Target: Glutathione S-transferase, from Euteleostomi (the sequence may be one domain of it): MLMDGAEDFRTKYVGMIYQNYDTGKDKYIEELPDRLSKFEAILSHNKSGFLVGDKVSIADYSLFDVLLNHQVLCSSCLDSFPAVKSFVEKMAARPKIKAFLESDAYKKLPINGNGKQ
Starting binder, an 80-residue minibinder: SLKEYYEAGLEVLGDNEALVEALKKAFEKIKTKNTKDALEEAKKDLEKAAKKSGNGKVFFSFLRFVFKILVAAFQALFNN

Backbone model:
Amino acid sequence: MLMDGAEDFRTKYVGMIYQNYDTGKDKYIEELPDRLSKFEAILSHNKSGFLVGDKVSIADYSLFDVLLNHQVLCSSCLDSFPAVKSFVEKMAARPKIKAFLESDAYKKLPINGNGKQ
Amino acid sequence: SLKEYYEAGLEVLGDNEALVEALKKAFEKIKTKNTKDALEEAKKDLEKAAKKSGNGKVFFSFLRFVFKILVAAFQALFNN
Repeated sequence: MLMDGAEDFRTKYVGMIYQNYDTGKDKYIEELPDRLSKFEAILSHNKSGFLVGDKVSIADYSLFDVLLNHQVLCSSCLDSFPAVKSFVEKMAARPKIKAFLESDAYKKLPINGNGKQ
Repeated sequence: SLKEYYEAGLEVLGDNEALVEALKKAFEKIKTKNTKDALEEAKKDLEKAAKKSGNGKVFFSFLRFVFKILVAAFQALFNN
């Protein structure tokens, strides 16, 4: 259920990036608050600030990955979603993740395989 | 170094023994044979382990961040 929602979010993003970026990007960004509001509700409700339970899981890293892509797509997209924004900041601040995100090799990775971002 | 990337991968996979073992083998594979074919094979090995260790509901997108870590580790070997 929660995993299905995160997968749908990623599928919509990938579809826009690879199939209709040039003509669909602006509408995708316009509709993005509706998608983010669902995650805002989930993350606000769970006191841990994670998707499931009280401990970080692979589902959180899946959501984190797709949210990082969205911040590149639209740098202001999380401004109205404090629980989502806090989630991204918490995940990025985990010491081993922070070290990875700061690495030169990570910084050189393309955001998407087709060069769109 | 590869240790930094490997430790990030372990963080993502947590206490899933099957996936942790597959990650270890994936890193050894790219370290031993630094080729794009070895990288793709390592990704497929991780997907295979995820299928076997899950209840059939593990989507490959859940490994996306782990794949970024593995690809970054591969690029670090190429550029060292």

Every structure here is a computed model, and every verdict on binding is a prediction scored from that modelled interface, not a measurement.

### Candidate 1: positions 59 and 62

Two substitutions were made on helix 4 of the binder: phenylalanine 59 to asparagine and phenylalanine 62 to isoleucine. Phe59 had rested against the target's Glu7, and Phe62 had covered the target's Met3 and Ile58.

Predicted binding was essentially unchanged, so the starting design remained the working design. Asn59 hydrogen-bonded to Glu7, while Ile62 kept both of its predecessor's contacts. Probably the smaller greasy side chain was enough for this hydrophobic patch.

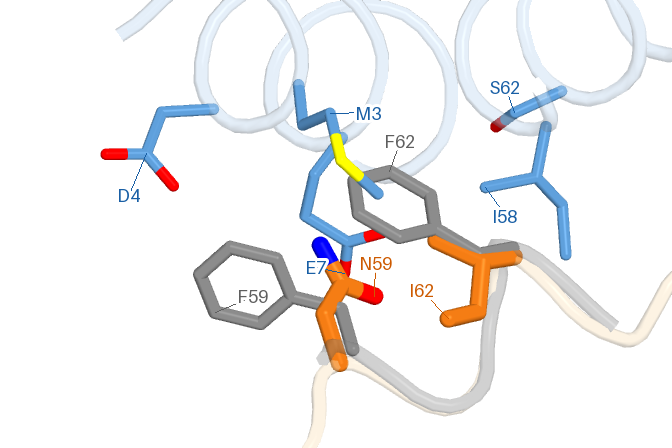
Candidate 1, with the old side chains in gray, Asn59 and Ile62 in orange, and the target's Met3, Asp4, Glu7, Ile58 and Ser62 in blue. Each close-up shows one of several predicted models, with close polar atoms joined by dashes; the text counts only contacts that most of the models share.

### Candidate 2: positions 7, 59 and 64

Three substitutions were combined: glutamate 7 to proline on helix 1, and phenylalanine 59 to isoleucine and arginine 64 to lysine on helix 4. Glu7 had lain along the target's Lys96, Phe59 had touched Glu7 of the target, and Arg64 had stacked against target Arg10 despite their like charges.

Predicted binding was reduced, and the working design stood. Pro7 still met Lys96 and Lys64 still met Arg10, but Ile59 had no steady partner. Elsewhere, Phe62 lost Met3 and Phe65 lost Leu101. Proline commonly disturbs helices, which may have contributed, though the three changes were not separated.

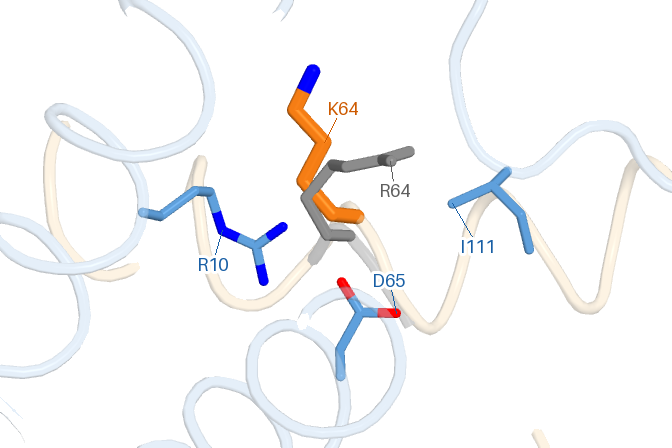
Arginine 64 to lysine in candidate 2, with the target's Arg10, Asp65 and Ile111.

### Candidate 3: positions 65 and 76

On helix 4, phenylalanine 65 was changed to tyrosine and alanine 76 to leucine. Phe65 had the broadest set of contacts on the binder, reaching the target's Tyr61, Phe64, Asp65, Ile97, Phe100 and Leu101. Ala76 only grazed the target's Ala105.

Predicted binding fell sharply, and the pair was dropped. The model gave no dependable placement, so no new contacts can be described. Tyrosine adds a polar hydroxyl to a side chain in mostly greasy surroundings, a possible cause, but leucine 76 could also have contributed.

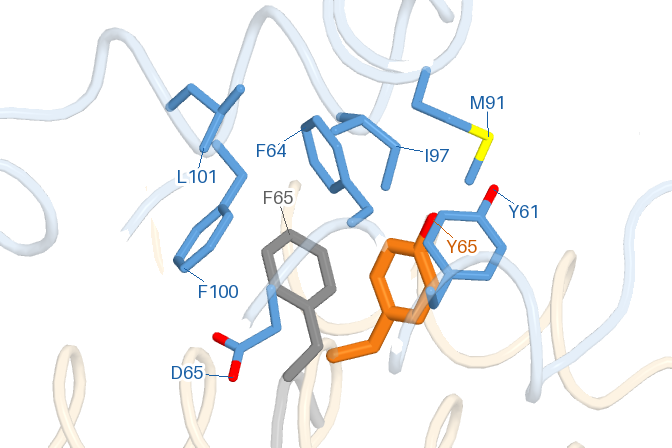
Phenylalanine 65 to tyrosine, laid onto the earlier design's pose, with the target's Tyr61, Phe64, Asp65, Met91, Ile97, Phe100 and Leu101.

### Candidate 4: positions 5 and 68

The next substitutions were tyrosine 5 to isoleucine on helix 1 and lysine 68 to proline on helix 4. Tyr5 had touched the target's Phe100, Ser103 and Ala105. Lys68 had formed a salt bridge with target Asp65 and a hydrogen bond with Asn69, and had also lain against Leu109.

There was a large predicted loss of affinity, and neither change was kept. Again the modelled pose was too uncertain to read. Proline cannot supply lysine's positive charge, so losing the partner of Asp65 is a plausible part of the problem; the share owed to isoleucine 5 is unknown.

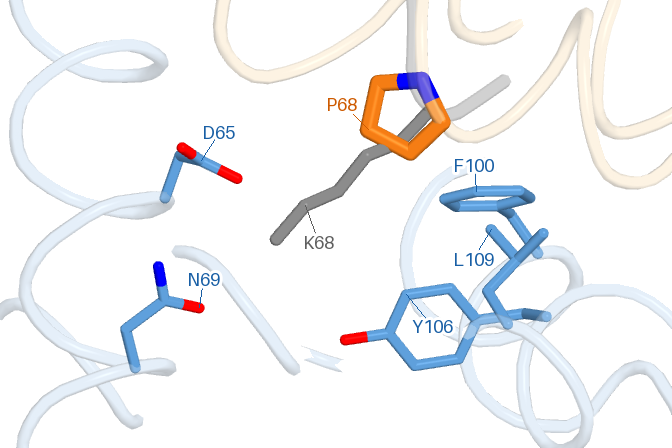
Lysine 68 to proline, laid onto the earlier design's pose, with the target's Asp65, Asn69, Phe100, Tyr106 and Leu109.

### Candidate 5: positions 24, 62 and 71

This candidate carried lysine 24 to arginine on helix 2, and phenylalanine 62 to alanine and valine 71 to threonine on helix 4. Lys24 had no steady target contact. Phe62 had covered Met3 and Ile58 of the target, and Val71 had rested against its Leu109.

Predicted affinity neither rose nor fell appreciably, and the working design was retained. Ala62 kept Ile58 but not Met3, and Thr71 kept Leu109. Glu11 gained contact with Tyr61 and Phe59 with Ile58, while Ala8 lost Phe100 and Phe65 lost Leu101. These gains and losses may have offset one another.

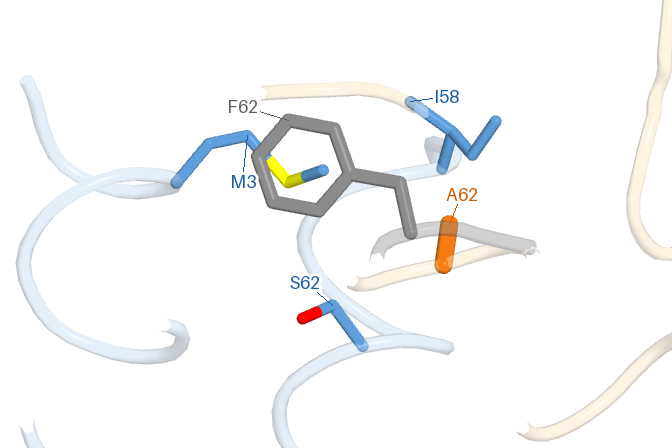
Phenylalanine 62 to alanine, with the target's Met3, Ile58 and Ser62.

### Candidate 6: positions 62 and 76

Phenylalanine 62 became tyrosine and alanine 76 became proline, both on helix 4. Phe62 had the same Met3 and Ile58 contacts on the target, and Ala76 sat at the edge of contact with Ala105.

This time predicted binding was reduced, and nothing was carried forward. Tyr62 held both old contacts and added the target's Ser62, yet Pro76 touched nothing steadily, and Tyr5 lost Ala105 while Ala8 lost Phe100. The local gain at position 62 did not rescue the whole; proline's poor fit within helices is one possible reason.

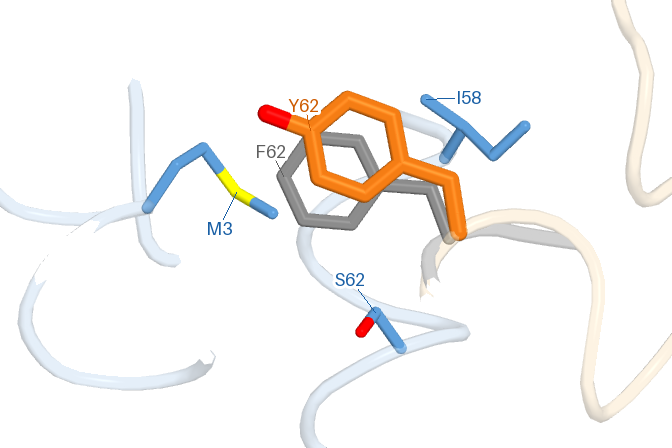
Phenylalanine 62 to tyrosine, with the target's Met3, Ile58 and Ser62.

### Candidate 7: positions 8 and 11

Helix 1 received alanine 8 to glycine and glutamate 11 to methionine. Ala8 had touched the target's Phe100. Glu11 had hydrogen-bonded to target Tyr61, paired its charge with Arg94, and lain against Lys96 and Ile97.

The result was a severe drop in predicted binding, and the working design stayed put. No reliable pose emerged. Methionine has no charge to pair with Arg94, which likely hurt, although glycine 8 may have added to the loss.

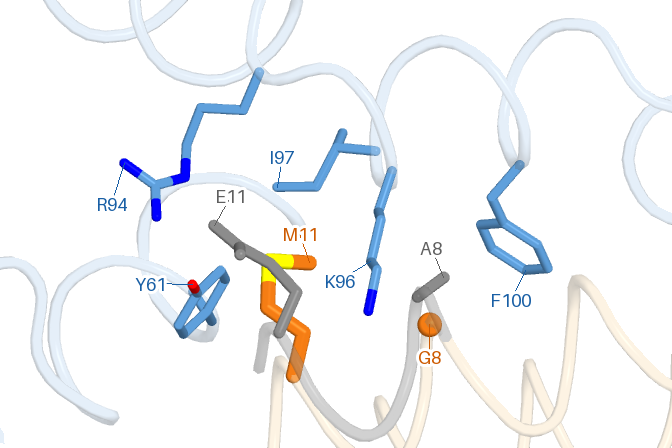
Glutamate 11 to methionine and alanine 8 to glycine, with the target's Tyr61, Arg94, Lys96, Ile97 and Phe100.

### Candidate 8: positions 4 and 61

Here glutamate 4 was changed to valine on helix 1 and serine 61 to glycine on helix 4. Glu4 had rested against the target's Ala99, and Ser61 had hydrogen-bonded to its Glu7.

Predicted binding improved, so both substitutions were carried forward into a new working design. Val4 touched Phe100 as well as Ala99, and Gly61 met Glu7 through its backbone instead. Phe62 also gained a backbone hydrogen bond to the target's Ser62. A greasy side chain probably suits Ala99 and Phe100 better than a charged one, but the two changes were not tested apart.

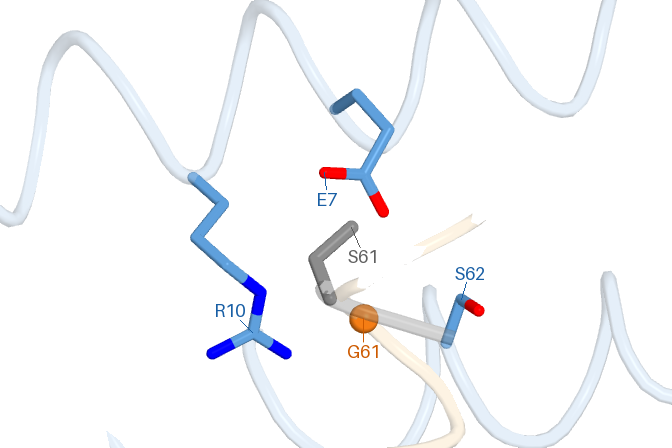
Serine 61 to glycine, with the target's Glu7, Arg10 and Ser62.

### Candidate 9: positions 61 and 72

From the new working design, glycine 61 was changed to glutamate and alanine 72 to arginine, both on helix 4. Gly61 had its backbone hydrogen bond to target Glu7, and Ala72 lay against Phe100 and Ala105.

Predicted affinity decreased greatly, and the previous residues were kept. Glu61 lost the bond to Glu7 and merely skimmed Arg10; Arg72 kept Ala105 but lost Phe100. Phe62 lost its bond to Ser62, Phe65 its contact with Ile97, and Lys68 its bond to Asn69. Two bulky, charged residues probably fitted poorly where small ones had been.

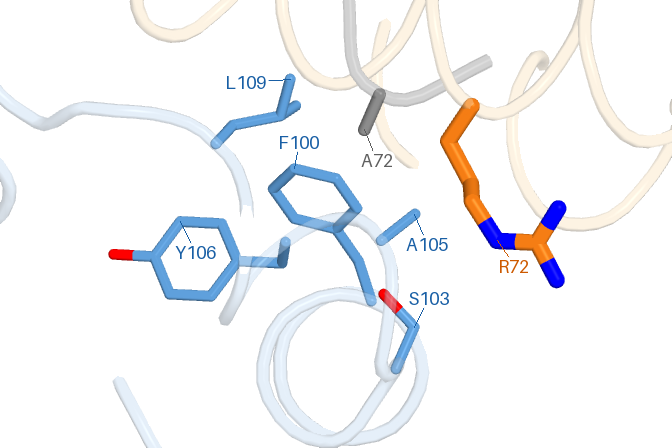
Alanine 72 to arginine, with the target's Phe100, Ser103, Ala105, Tyr106 and Leu109.

### Candidate 10: positions 4, 11 and 69

Three conservative substitutions followed: valine 4 to isoleucine and glutamate 11 to aspartate on helix 1, and isoleucine 69 to methionine on helix 4. Val4 touched Ala99 and Phe100 of the target, Glu11 held Tyr61, Arg94, Lys96 and Ile97, and Ile69 rested against Phe100.

Predicted binding was unchanged to any meaningful degree, and the working design continued. All three new residues kept those partners, and Asp11 added a backbone hydrogen bond to Tyr61, while Lys68 lost its bond to Asn69. The preserved charge and greasiness probably explain the level result.

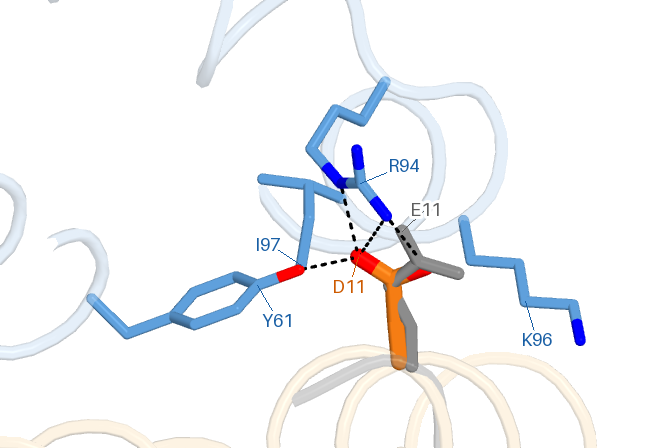
Glutamate 11 to aspartate, with the target's Tyr61, Arg94, Lys96 and Ile97.

### Candidate 11: positions 60 and 68

Phenylalanine 60 to aspartate was paired with lysine 68 to arginine on helix 4. Phe60 scarcely met the target's Glu7, whereas Lys68 held its salt bridge to Asp65, its hydrogen bond to Asn69 and its contact with Leu109.

The prediction came out level, so neither change was adopted. Arg68 kept Leu109 and hydrogen-bonded to the backbone of Pro110. Arg64 left Arg10 and took over Asp65 and Asn69, also bonding to the backbone of Ile111. Asp60 made a backbone bond to Glu7 despite their like charges. A positive charge still answered Asp65, which may be why little was lost.

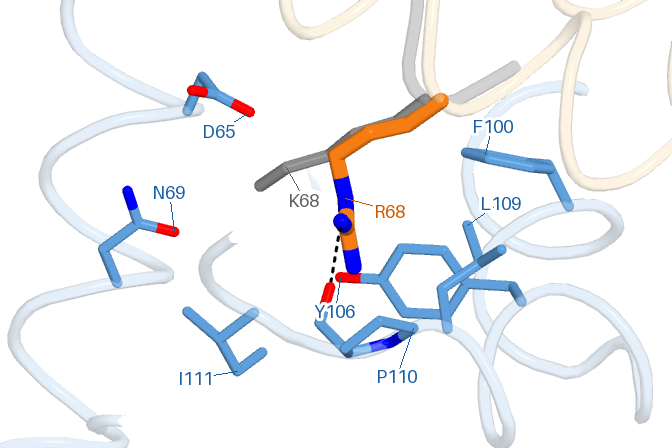
Lysine 68 to arginine, with the target's Asp65, Asn69, Phe100, Tyr106, Leu109, Pro110 and Ile111.

### Candidate 12: positions 64 and 71

Two like-for-like substitutions were made on helix 4: arginine 64 to lysine and valine 71 to leucine. Arg64 lay against target Arg10, and Val71 against Leu109.

No real shift in predicted binding resulted, and the working design was left alone. Lys64 still met Arg10 and Leu71 still met Leu109. Similar chemistry at each position probably accounts for this.

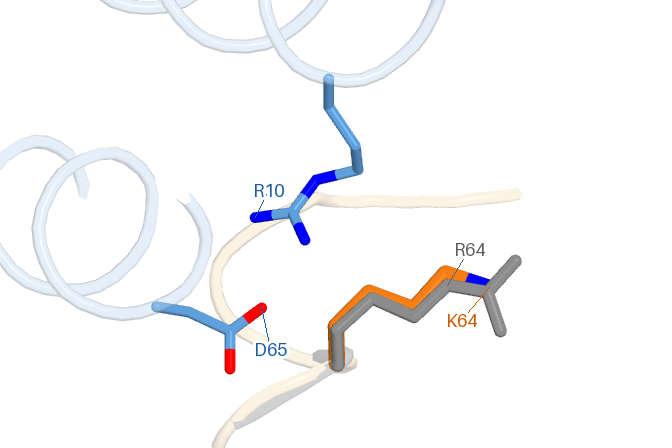
Arginine 64 to lysine, with the target's Arg10 and Asp65.

### Candidate 13: positions 11 and 60

Glutamate 11 to glutamine on helix 1 was joined by phenylalanine 60 to glutamine on helix 4. Glu11 supplied the salt bridge to Arg94 and the hydrogen bond to Tyr61, as well as contacts with Lys96 and Ile97; Phe60 was close to Glu7 but hardly engaged.

Predicted affinity held about level, with no change to the working design. Gln11 lost the charge pairing but touched Arg94 and Lys96, and its side chain bonded to the backbone of Lys96 and Ile97. Gln60 had no steady contact. Lys57 gained Glu7 and a salt bridge to Asp8, and Ala8 gained Lys96, while Gly61 and Phe62 lost their backbone bonds. Glutamine's polarity may have partly replaced the lost charge.

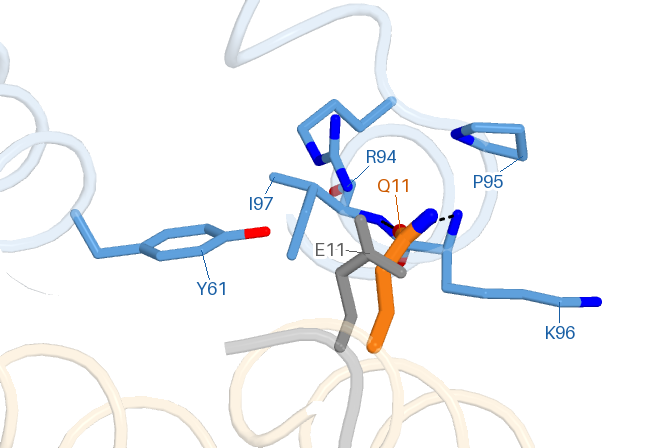
Glutamate 11 to glutamine, with the target's Tyr61, Arg94, Pro95, Lys96 and Ile97.

### Candidate 14: positions 65, 72 and 76

Helix 4 took phenylalanine 65 to tyrosine, alanine 72 to serine and alanine 76 to glutamate. Phe65 still filled the space among the target's Tyr61, Phe64, Asp65, Ile97 and Phe100; Ala72 touched Phe100 and Ala105, and Ala76 only brushed Ala105.

Predicted binding collapsed, and all three were discarded. The model offered no trustworthy pose. Each substitution added polarity near a largely greasy surface, a likely handicap, but their separate effects are unresolved.

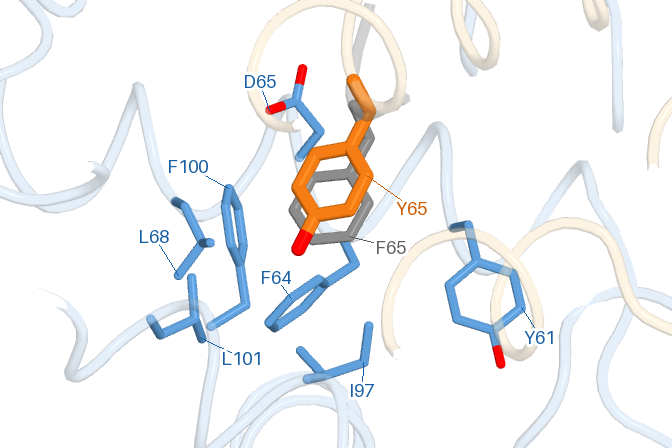
Phenylalanine 65 to tyrosine, with the target's Tyr61, Phe64, Asp65, Leu68, Ile97, Phe100 and Leu101.

### Candidate 15: positions 7 and 62

Glutamate 7 was changed to glutamine on helix 1 and phenylalanine 62 to serine on helix 4. Glu7 lay along target Lys96; Phe62 touched Ile58 and made a backbone bond to Ser62.

The change in predicted binding was negligible, and the working design was kept. Gln7 stayed against Lys96 and added a hydrogen bond. Ser62 kept Ile58 but lost the bond to the target's Ser62, and Gly61 lost its bond to Glu7. The new polar contact may have balanced these losses.

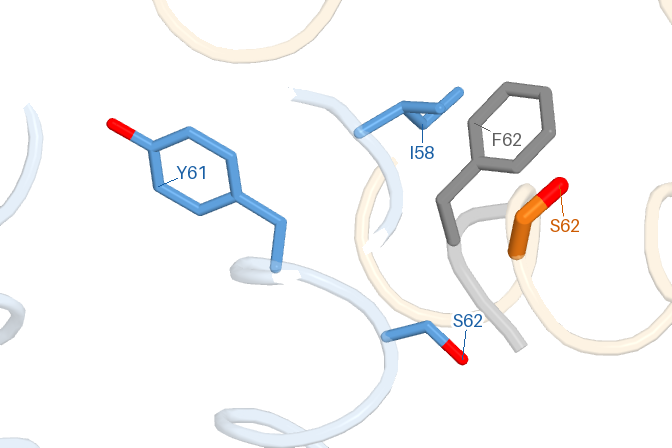
Phenylalanine 62 to serine, with the target's Ile58, Tyr61 and Ser62.

### Candidate 16: positions 61, 64 and 68

Three helix 4 residues changed together: glycine 61 to alanine, arginine 64 to alanine and lysine 68 to methionine. Gly61 had its backbone bond to Glu7, Arg64 its contact with Arg10, and Lys68 its links to Asp65, Asn69 and Leu109.

Predicted binding was reduced drastically, and the working design survived intact. The pose could not be trusted. Removing two positive charges probably left Asp65 without a partner, though alanine 61 cannot be excluded as a contributor.

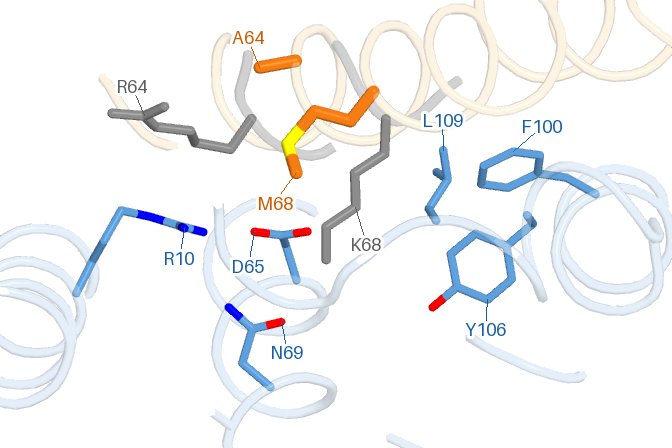
Lysine 68 to methionine and arginine 64 to alanine, laid onto the earlier design's pose, with the target's Arg10, Asp65, Asn69, Phe100, Tyr106 and Leu109.

### Candidate 17: positions 5 and 11

On helix 1, tyrosine 5 was changed to serine and glutamate 11 to methionine. Tyr5 spanned Phe100, Ser103 and Ala105 of the target, and Glu11 held Tyr61, Arg94, Lys96 and Ile97.

A large decrease in predicted affinity followed, and both old residues stayed. Ser5 reached only Phe100. Met11 touched Arg94 and Lys96 but lost the salt bridge and the bond to Tyr61. Phe62 gained Tyr61 but lost its backbone bond to Ser62. Lost aromatic bulk and lost charge both plausibly mattered.

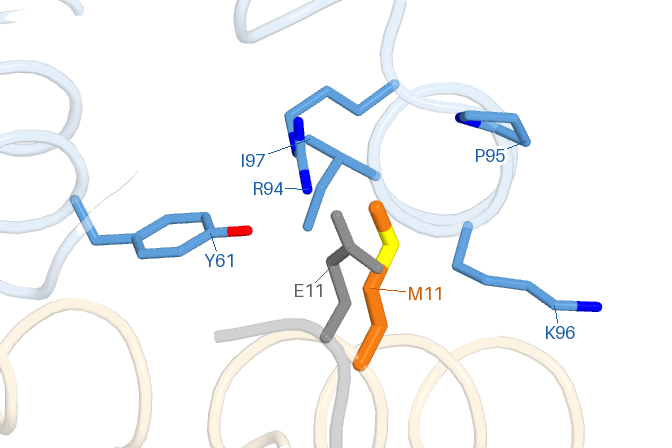
Glutamate 11 to methionine, with the target's Tyr61, Arg94, Pro95, Lys96 and Ile97.

### Candidate 18: positions 62, 71 and 76

Three more substitutions were placed on helix 4: phenylalanine 62 to valine, valine 71 to threonine and alanine 76 to tyrosine. Phe62 touched target Ile58 and bonded to Ser62 through its backbone, Val71 rested against Leu109, and Ala76 was at the margin near Ala105.

Predicted binding improved, and all three were carried forward. Val62 kept Ile58, Thr71 kept Leu109, and Tyr76 still barely met Ala105. Glu11 gained contact with Tyr61, Lys57 with Glu7, and Val58 with Ile58, while Gly61 lost its bond to Glu7. The gains lay mostly away from the changed residues, so the contacts do not show which substitution helped.

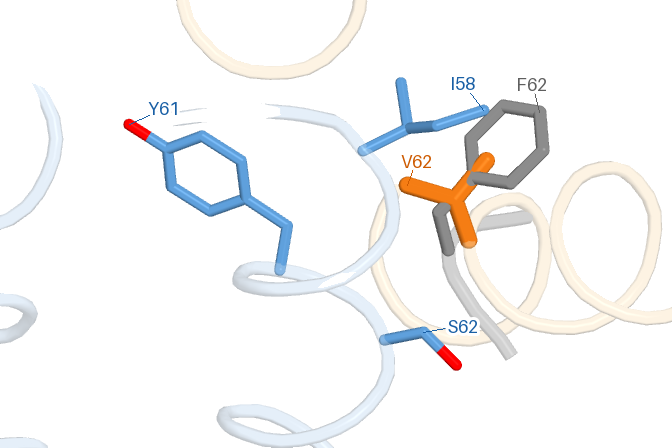
Phenylalanine 62 to valine, with the target's Ile58, Tyr61 and Ser62.

### The final design

This last working design was the best overall by prediction. It differs from the start by valine 4, glycine 61, valine 62, threonine 71 and tyrosine 76.

Final binder: SLKVYYEAGLEVLGDNEALVEALKKAFEKIKTKNTKDALEEAKKDLEKAAKKSGNGKVFFGVLRFVFKILTAAFQYLFNN

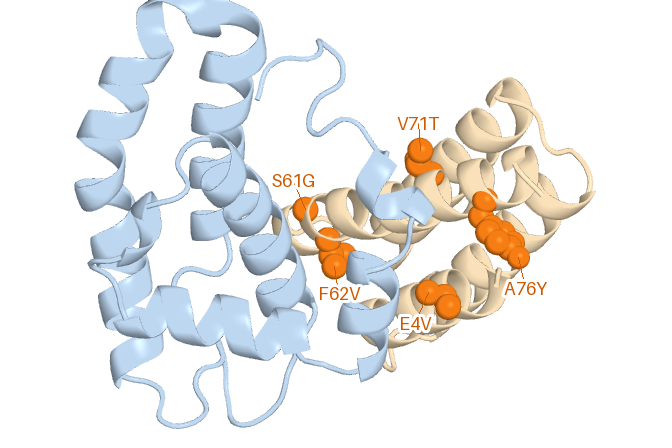
The whole final complex, with the target in pale blue, the binder in pale orange, and the side chains that differ from the start as orange spheres.

### What this target wants from a binder

The predictions favor two binder helices with a greasy centre and charged residues placed to match the target. At position 65, phenylalanine sits among Tyr61, Phe64, Ile97 and Phe100; both candidates with tyrosine there fell sharply, though position 76 also changed each time. Tyrosine 5 is best kept for Phe100, Ser103 and Ala105, since isoleucine and serine both appeared in large losses, again with other changes.

Position 11 wants a polar side chain facing Tyr61 and Arg94. Aspartate and glutamine held level, while methionine twice accompanied a severe loss. Position 68 wants a positive charge for Asp65: arginine was tolerated, but proline and methionine came with large losses.

Small residues look safest at 61 and 72, where bulky charged replacements went badly together; even alanine 61 and serine 72 appeared in failed combinations. Valine or isoleucine suits position 4, beside Ala99 and Phe100. Position 62 is forgiving: isoleucine, alanine and serine held level, valine was part of an improvement, and only tyrosine came with a loss, alongside proline 76. Position 71 accepted valine, leucine or threonine against Leu109.

Proline is best avoided in these helices, since every candidate containing it was predicted to bind less well, though never as a lone change.